The binder covers a mostly helical surface on a glutaredoxin domain-containing protein from Pentapetalae. Two helical stretches, distant in sequence, form the site together with neighboring loop residues. The binder is a nanobody, numbered sequentially along its chain rather than by an antibody scheme.

Target sequence: MERISEMVSDNPVVIFSKSSCWVSHSIKSLLYGLGANLTVYDLDLITGGYEIEQALRPLGHSPTVPAVFIGGDFAGGAKEIVTLHVNGSLISKL

Starting nanobody: QVQLVESGGGLVQAGGSLRLSCAASGSTSSIVGWGWYRQAPGKQRELVAAITRSGETFYADSVKGRFTLSRDNAKNTVYLQMNSLKPEDTAVYYCNVLAADDYWGQGTQVTVSS

A model of the two together, with the target as the first chain:
């Protein structure tokens, strides 16, 4: 909660992901392709990653990773990010 | 909206090969990745292979070296080449796309006889 707020406030675009998750990789690739200055937290590779994953669940997106924050605000999971992209809103938020 | 049609399933002897196809139609420009999943009776659906829009591929450990996923962008179609098939590969295979909504194909049965 407070840990997540610090992680997402310190960086312009943050993605919480897992290193073997193809959905996370698809969203990372989309964001990199749009020129995002992306900070990646692979929850399977960092200390406290499980606790962060549990704290992300109340945001209500499915699956829990990827979870994307832009400018400190939750932008969505995979479906929400793709929706922003196809309606033209994603690039303007970056 | 995206519609997905799988084809290419069937009955094959162990050691044989099959090639599955998943053709997408509708709002296909929104697709950012493709996945193949499978579900055997009494088991949960599991990822088999996936390919991102940039071409990065992922495979389940149980199929690495035997299955190859490829994409034909002109046809909005992905192909799963399945070689050296084993009875444990018997399942219904589903195509899935990563897009604004969940889109799944109807499934195609693959049966590998010993």
């Amino acid at each position: 909660m407070e840990r997540i707020s610090e992680m997402v406030s310190d960086n312009p675009v943050v993605i919480f992901s897992k290193s073997s998750c193809w959905v996370s990789h698809s969203i990372k690739s989309l964001l990199y392709g749009l020129g995002a200055n992306l900070t990646v937290y692979d929850l399977d590779l960092i200390t406290g990653g499980y606790e962060i994953e549990q704290a992300l669940r109340p945001l209500g997106h499915s699956p829990t990773v990827p979870a994307v924050f832009i400018g400190g605000d939750f932008a969505g999971g995979a479906k929400e990010i793709v929706t922003l992209h196809v309606n033209g809103s994603l690039i303007s938020k970056l | 909206q995206v519609q997905l049609v799988e084809s290419g399933g069937g009955l094959v002897q162990a050691g044989g090969s099959l090639r599955l196809s998943c053709a997408a139609s509708g709002s296909t420009s929104s697709i950012v990745g493709w996945g193949w999943y499978r579900q055997a009776p009494g088991k949960q659906r599991e990822l088999v292979a996936a390919i991102t829009r940039s071409g990065e591929t992922f495979y389940a450990d149980s199929v690495k070296g035997r299955f190859t996923l490829s994409r034909d962008n002109a046809k909005n179609t992905v192909y799963l080449q399945m070689n050296s098939l084993k009875p444990e590969d018997t399942a219904v295979y589903y195509c899935n796309v990563l897009a604004a909504d969940d889109y799944w194909g109807q499934g195609t049965q693959v049966t590998v006889s010993s």

At the start, binder Leu47, Ala50, Phe58 and Leu98 surround target Trp22, to which binder Tyr37 forms a hydrogen bond. CDR2 also meets target His25, Ser26 and Ser29, while CDR1 reaches target Val82 and CDR3 forms a salt bridge with target Lys79. All structures and binding outcomes here are computed predictions, not measurements.

## Mutant 1: A100E

Binder Ala100, in CDR3, only grazes target Lys79, Val82 and Thr83. The replacement A100E strengthens predicted binding over the starting design, and this mutant becomes the current lead.

Glu100 rests against target Thr83, so its longer reach may help. Hydrogen bonds also appear from the binder's Val32 backbone to target Ser26 and from binder Glu56 to target His25, while binder Asp102 loses its salt bridge to target Lys79.

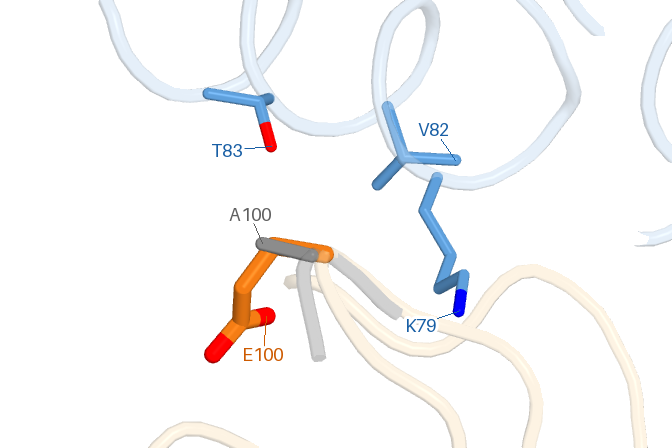
A100E beside target Lys79, Val82 and Thr83, with the old side chain in gray, the new one in orange and target residues in blue. Each close-up shows one of several predicted models, with close polar atoms joined by dashes; the text follows the consensus of the predictions, so the two can differ.

## Mutant 2: A99P

Binder Ala99, also in CDR3, lightly touches target Lys79 and Val82. Set against the current lead, A99P is far inferior in predicted binding.

No reliable bound arrangement emerges. Proline restricts the backbone and may distort the loop, but there are no contacts to confirm this.

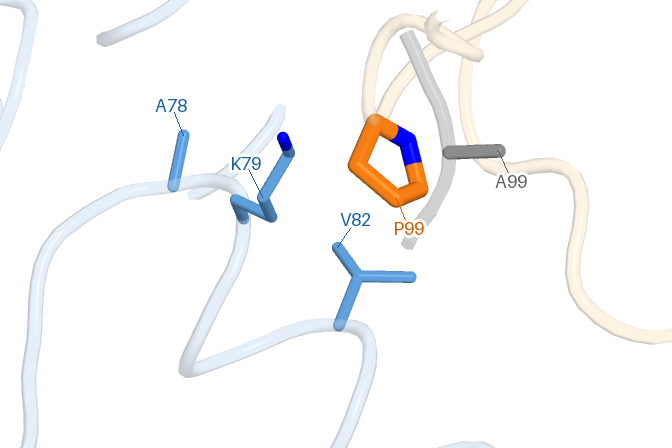
A99P with target Ala78, Lys79 and Val82.

## Mutant 3: F58N

Consider F58N, in the binder's CDR2, where phenylalanine lies against target Ser20, Trp22 and His25. It hurts predicted binding badly.

Asn58 merely brushes target Ser20. Binder Glu56 also loses its hold on target His25, as does binder Glu100 on target Thr83. A small polar amide probably cannot cover the target's rings as a larger hydrophobic group does.

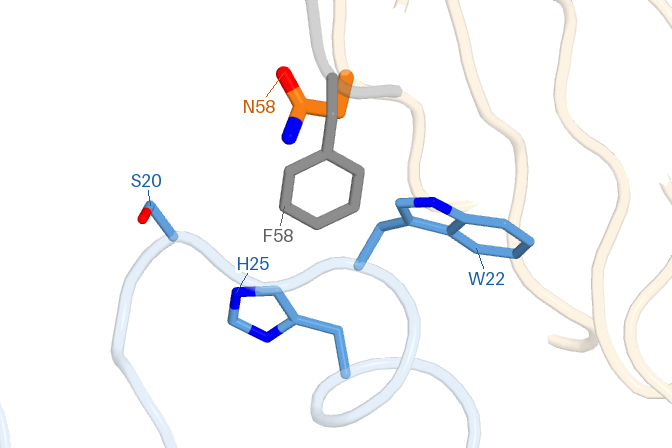
F58N with target Ser20, Trp22 and His25.

## Mutant 4: D102F

In the current lead, binder Asp102 in CDR3 makes only marginal contact with target Lys79. Introduce D102F and the result is a large improvement in predicted binding, so the replacement is carried forward.

Phe102 settles against target Val23, Pro63 and Lys79, while binder Leu98 shifts from target Val23 to Ile27. The ring likely covers a nonpolar patch, including the lysine's hydrocarbon stem, that suits aspartate poorly.

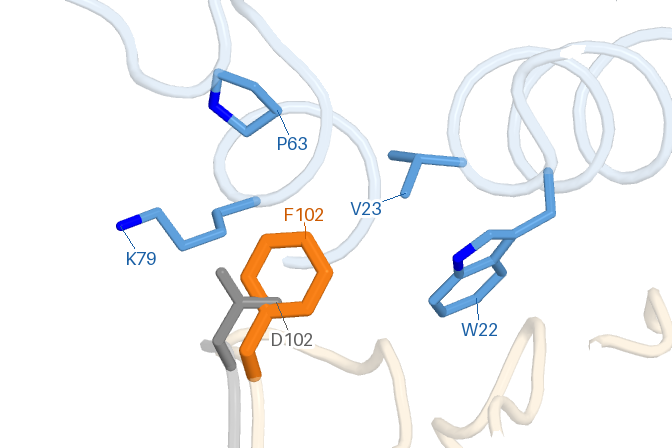
D102F with target Trp22, Val23, Pro63 and Lys79.

## Mutant 5: R53L

Binder Arg53, in CDR2, just reaches target His85. R53L leaves modelled binding about as it is and is not kept.

Leu53 meets target Leu30, but binder Val32 stops packing against target Ser26. The gain and loss may offset each other.

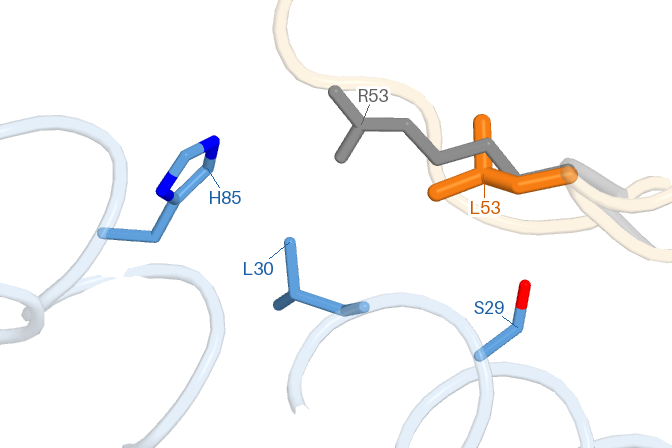
R53L with target Ser29, Leu30 and His85.

## Mutant 6: R53G+N96K

Binder Arg53 skims target His85, and binder Asn96 in CDR3 skims target Trp22. Compared with the current lead, R53G+N96K shows superior predicted binding, and both replacements are kept.

Gly53 has no consistent target contact, and Lys96 remains marginal. Binder Leu98 gains packing with target Val82, while binder Val32 loses packing with target Ser26. The loops may settle differently, but the contacts do not clearly explain the gain, and neither replacement can take sole credit.

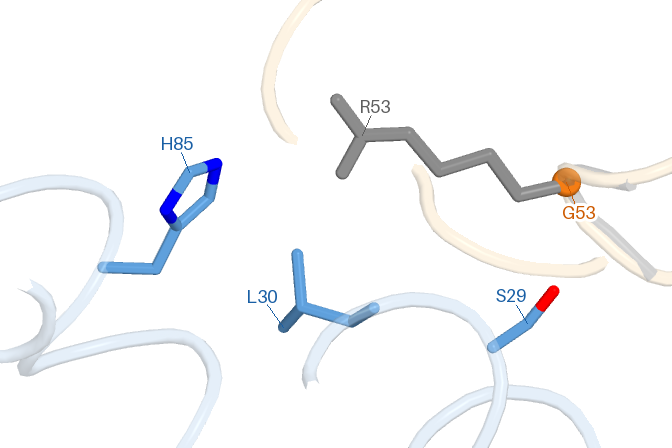
R53G with target Ser29, Leu30 and His85.

## Mutant 7: G33D

Take G33D, at a CDR1 glycine of the binder that lightly contacts target Trp22 and Ser26. It is predicted to hurt binding severely.

Asp33 forms hydrogen bonds to both and presses against Ser26. However, the bonds from binder Tyr37 to target Trp22 and from the binder's Val32 backbone to target Ser26 disappear, and binder Thr52 moves from target His25 to Trp22. The added side chain seems to make its contacts by displacing better ones.

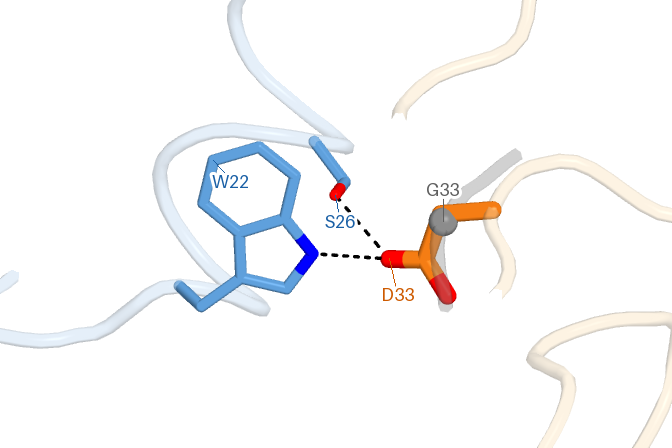
G33D with target Trp22 and Ser26.

## Mutant 8: F102I

Binder Phe102 spans target Val23, Pro63 and Lys79. Introducing F102I brings a decline in computed binding.

Ile102 retains only Lys79. Binder Lys96 gains packing with target Trp22, but binder Glu56 and Leu98 lose theirs with target His25 and Val82, respectively. Hydrophobicity alone appears insufficient, since the shorter, branched side chain covers less of the patch.

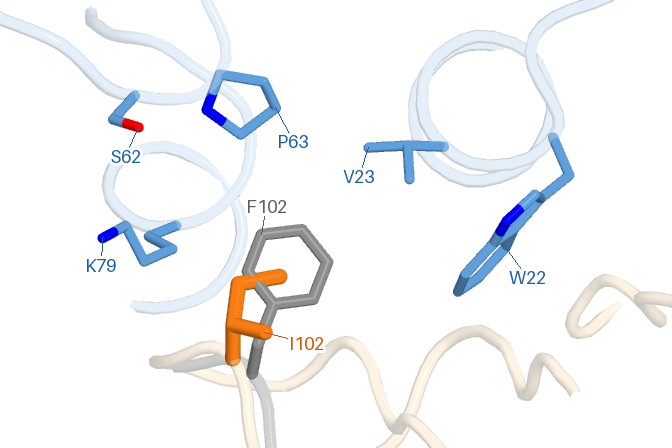
F102I with target Trp22, Val23, Ser62, Pro63 and Lys79.

## Mutant 9: A50V

Binder Ala50, in CDR2, sits against target Trp22. A50V greatly weakens predicted binding.

Val50 still meets the tryptophan, but binder Thr52 loses its packing with target His25 and Ser26, and binder Glu56 loses its hydrogen bond to that histidine. The extra methyl groups probably wedge CDR2 away from the helix.

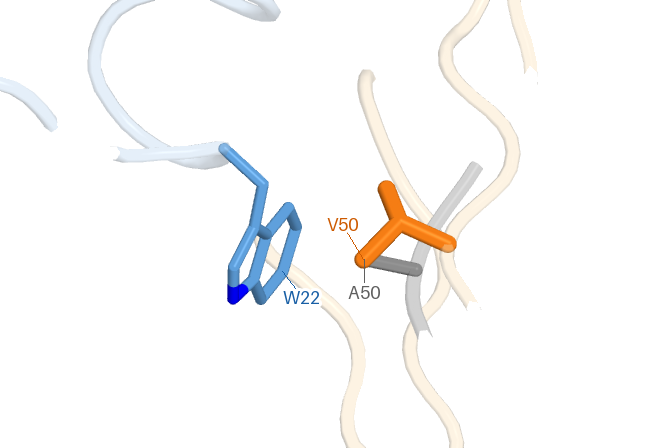
A50V with target Trp22.

## Mutant 10: A99L+F102Y

Binder Ala99 grazes target Lys79 and Val82, while binder Phe102 covers target Val23, Pro63 and Lys79. Against the current lead, A99L+F102Y comes out far inferior in modelled binding.

Leu99 adds only a faint contact with target Val86, and Tyr102 keeps target Val23 and Lys79 but loses Pro63. Leucine's bulk, tyrosine's hydroxyl or both could be responsible.

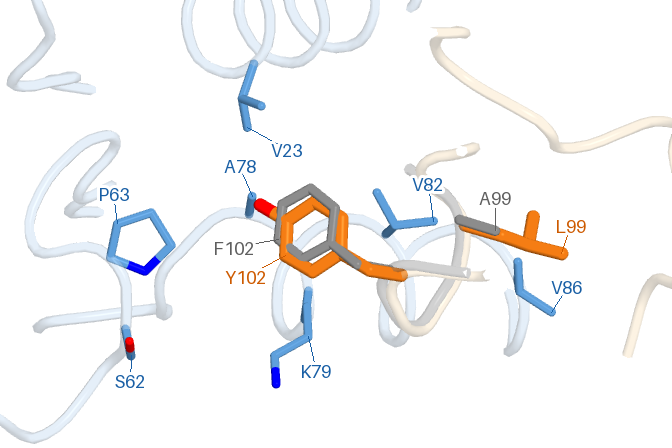
A99L+F102Y with target Val23, Pro63, Lys79, Val82 and Val86.

## Mutant 11: G33V+W34F

Now consider G33V+W34F in the binder's CDR1, where both original residues brush target Trp22 and the glycine also brushes target Ser26. The pair hurts predicted binding greatly.

The binder cannot be placed on the target with confidence. Crowding at position 33 would fit the G33D result, but changing Trp34, which normally faces the nanobody core, could also matter.

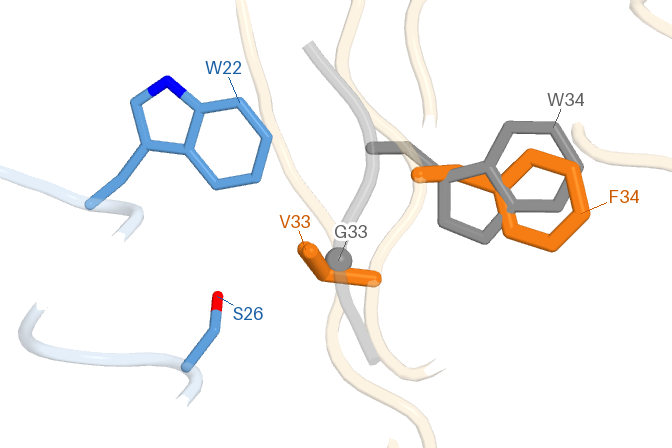
G33V+W34F with target Trp22 and Ser26.

## Mutant 12: G35K

Binder Gly35, in CDR1, has slight contact with target Trp22. Introduce G35K and predicted binding falls steeply.

There is no dependable complex from which to read contacts. A long, charged side chain plausibly finds no room beside the tryptophan.

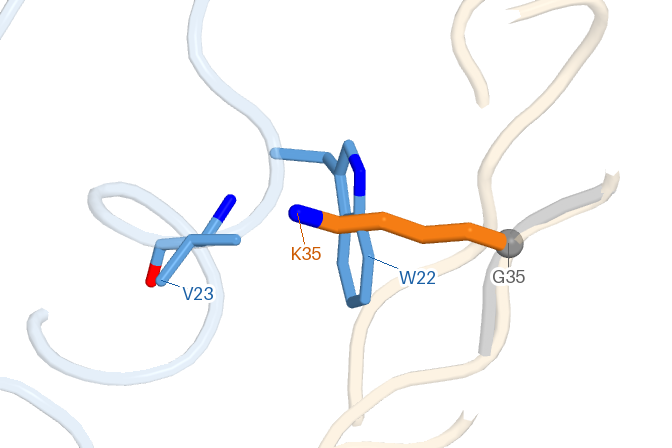
G35K laid onto the earlier design's pose, with target Trp22 and Val23.

## Mutant 13: F58I

Binder Phe58 lies against target Trp22 and His25 in the current lead. F58I leaves predicted binding essentially unchanged and is not adopted.

Ile58 preserves both contacts, and binder Lys96 now leans on target Trp22. Read alongside F58N, this suggests that the position needs hydrophobic bulk but can do without an aromatic ring.

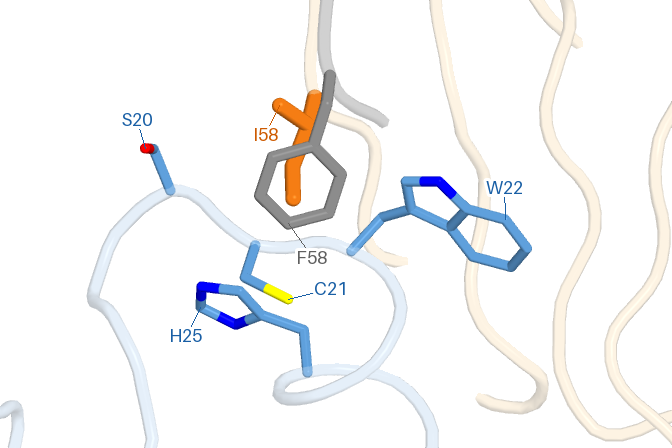
F58I with target Ser20, Cys21, Trp22 and His25.

## Mutant 14: F58L

F58L replaces the same binder ring, which rests on target Trp22 and His25. Set against the current lead, the mutant is about equal in computed binding, so phenylalanine stays.

Leu58 holds both contacts, and binder Tyr37 and Lys96 gain packing with target Trp22. Leucine apparently supplies enough nonpolar surface, though the added contacts bring no clear benefit.

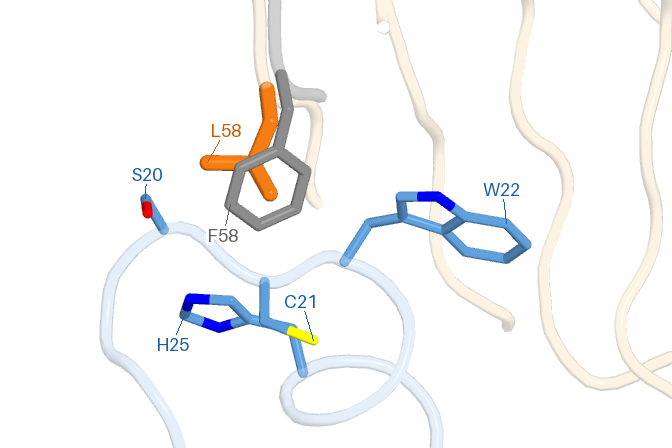
F58L with target Ser20, Cys21, Trp22 and His25.

## Mutant 15: S54N

Turn to S54N, in the binder's CDR2, where serine forms a hydrogen bond with target Ser29. It makes little difference to predicted binding and is not retained.

Asn54 trades the bond for packing against the same residue, suggesting that this bond is replaceable.

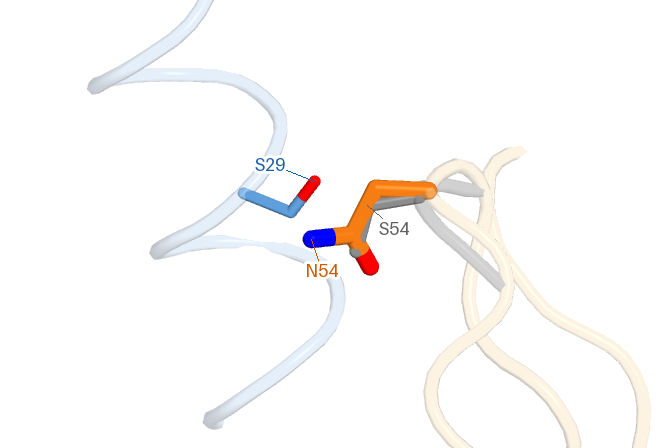
S54N with target Ser29.

## Mutant 16: A99D

Binder Ala99 sits just within reach of target Lys79 and Val82. With A99D comes a large decline in modelled binding.

Asp99 only skims Val82 and forms no salt bridge with the lysine. Binder Leu98 gains target Val23, but the binder's Val32 backbone loses its bond to target Ser26, and binder Glu56 releases target His25. A charge beside nonpolar surface may be costly enough to shift the whole binder.

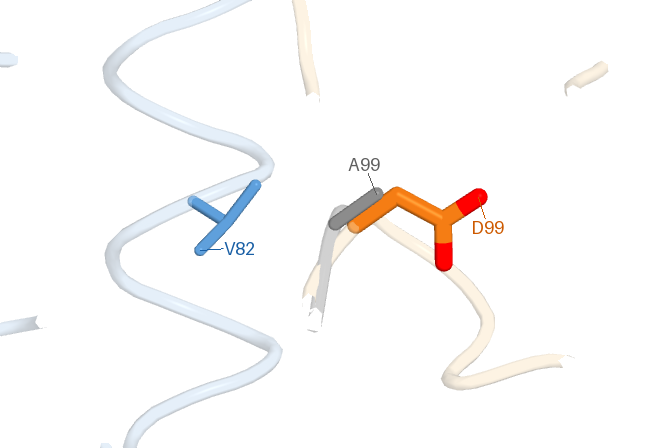
A99D with target Val82.

## Mutant 17: G33Y

Binder Gly33 makes glancing contact with target Trp22 and Ser26. G33Y sharply weakens predicted binding.

Tyr33 lies against target Trp22, Val23 and Ser26, yet binder Tyr37 loses its hydrogen bond to the tryptophan and binder Ala50 its packing there. Binder Val32 also comes off target Val82. The ring probably props the surfaces apart.

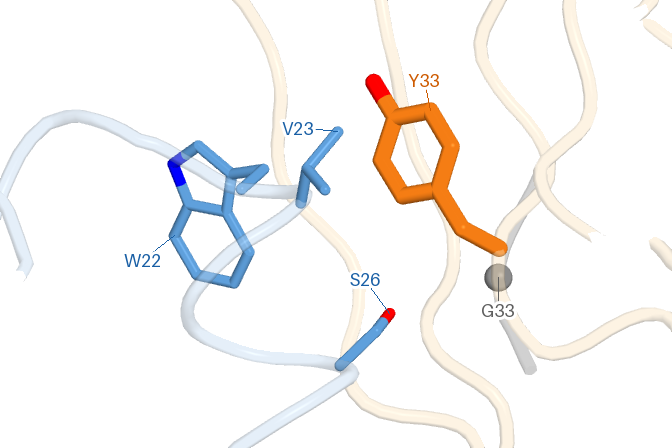
G33Y with target Trp22, Val23 and Ser26.

## Mutant 18: G33L

G33L puts an aliphatic side chain where binder Gly33 grazes target Trp22 and Ser26. Compared with the current lead, its predicted binding is far inferior.

Leu33 meets target Val23 and Ser26, and binder Glu56 gains a hydrogen bond to target Ser29. As with aspartate, though, binder Val32 and Tyr37 lose their hydrogen bonds to the target. Charged, aromatic and aliphatic replacements all fare poorly, which points to lack of space.

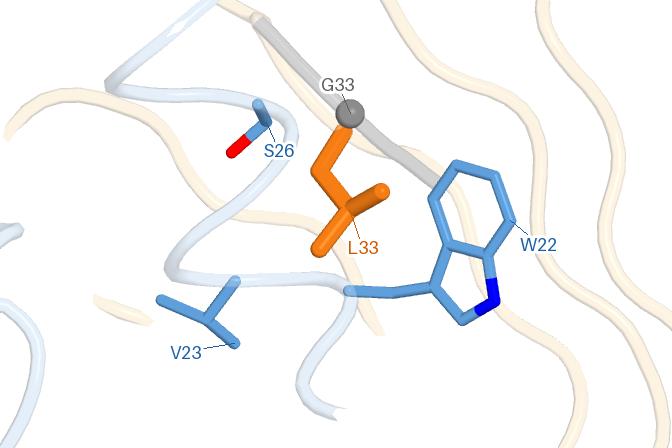
G33L with target Trp22, Val23 and Ser26.

## The resulting design and the target's preferences

The best design is mutant 6, which carries R53G+N96K+A100E+D102F. Its predicted binding is far better than that of the starting nanobody, and its interface is modelled with confidence.

Final sequence: QVQLVESGGGLVQAGGSLRLSCAASGSTSSIVGWGWYRQAPGKQRELVAAITGSGETFYADSVKGRFTLSRDNAKNTVYLQMNSLKPEDTAVYYCKVLAEDFYWGQGTQVTVSS

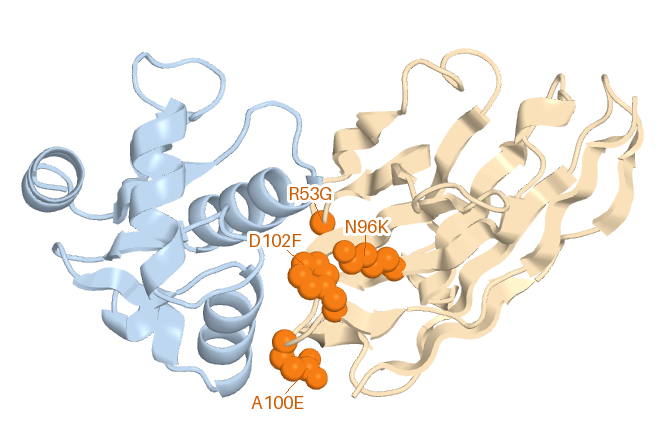
The whole final complex, with the target in pale blue, the binder in pale orange and side chains that differ from the start as orange spheres.

The predictions favor a close fit around target Trp22, built from binder Leu47, Ala50, Phe58 and Leu98, with a hydrogen bond from binder Tyr37. Position 50 does better with alanine than valine, while position 58 accepts phenylalanine, isoleucine or leucine. Hydrogen bonds from the binder's Val32 backbone to target Ser26 and from binder Glu56 to target His25 accompany this fit, and poorer mutants often lose one or both.

In CDR3, they favor phenylalanine at 102 over target Val23, Pro63 and Lys79, and glutamate at 100 against target Thr83. In the final complex, binder Leu98 also reaches target Ile27, Ala78 and Val82, and binder Asp101 forms a salt bridge with target Lys79, though neither binder position is varied here. Binder Gly53 and Lys96 are supported only as a pair, and positions 53 and 54 appear tolerant.

The predictions argue against adding side chains at binder Gly33 or lysine at Gly35, placing asparagine at 58, or putting proline or aspartate at 99. Overall, they favor hydrophobic cover at 58 and 102, with small residues wherever the binder closely approaches target Trp22.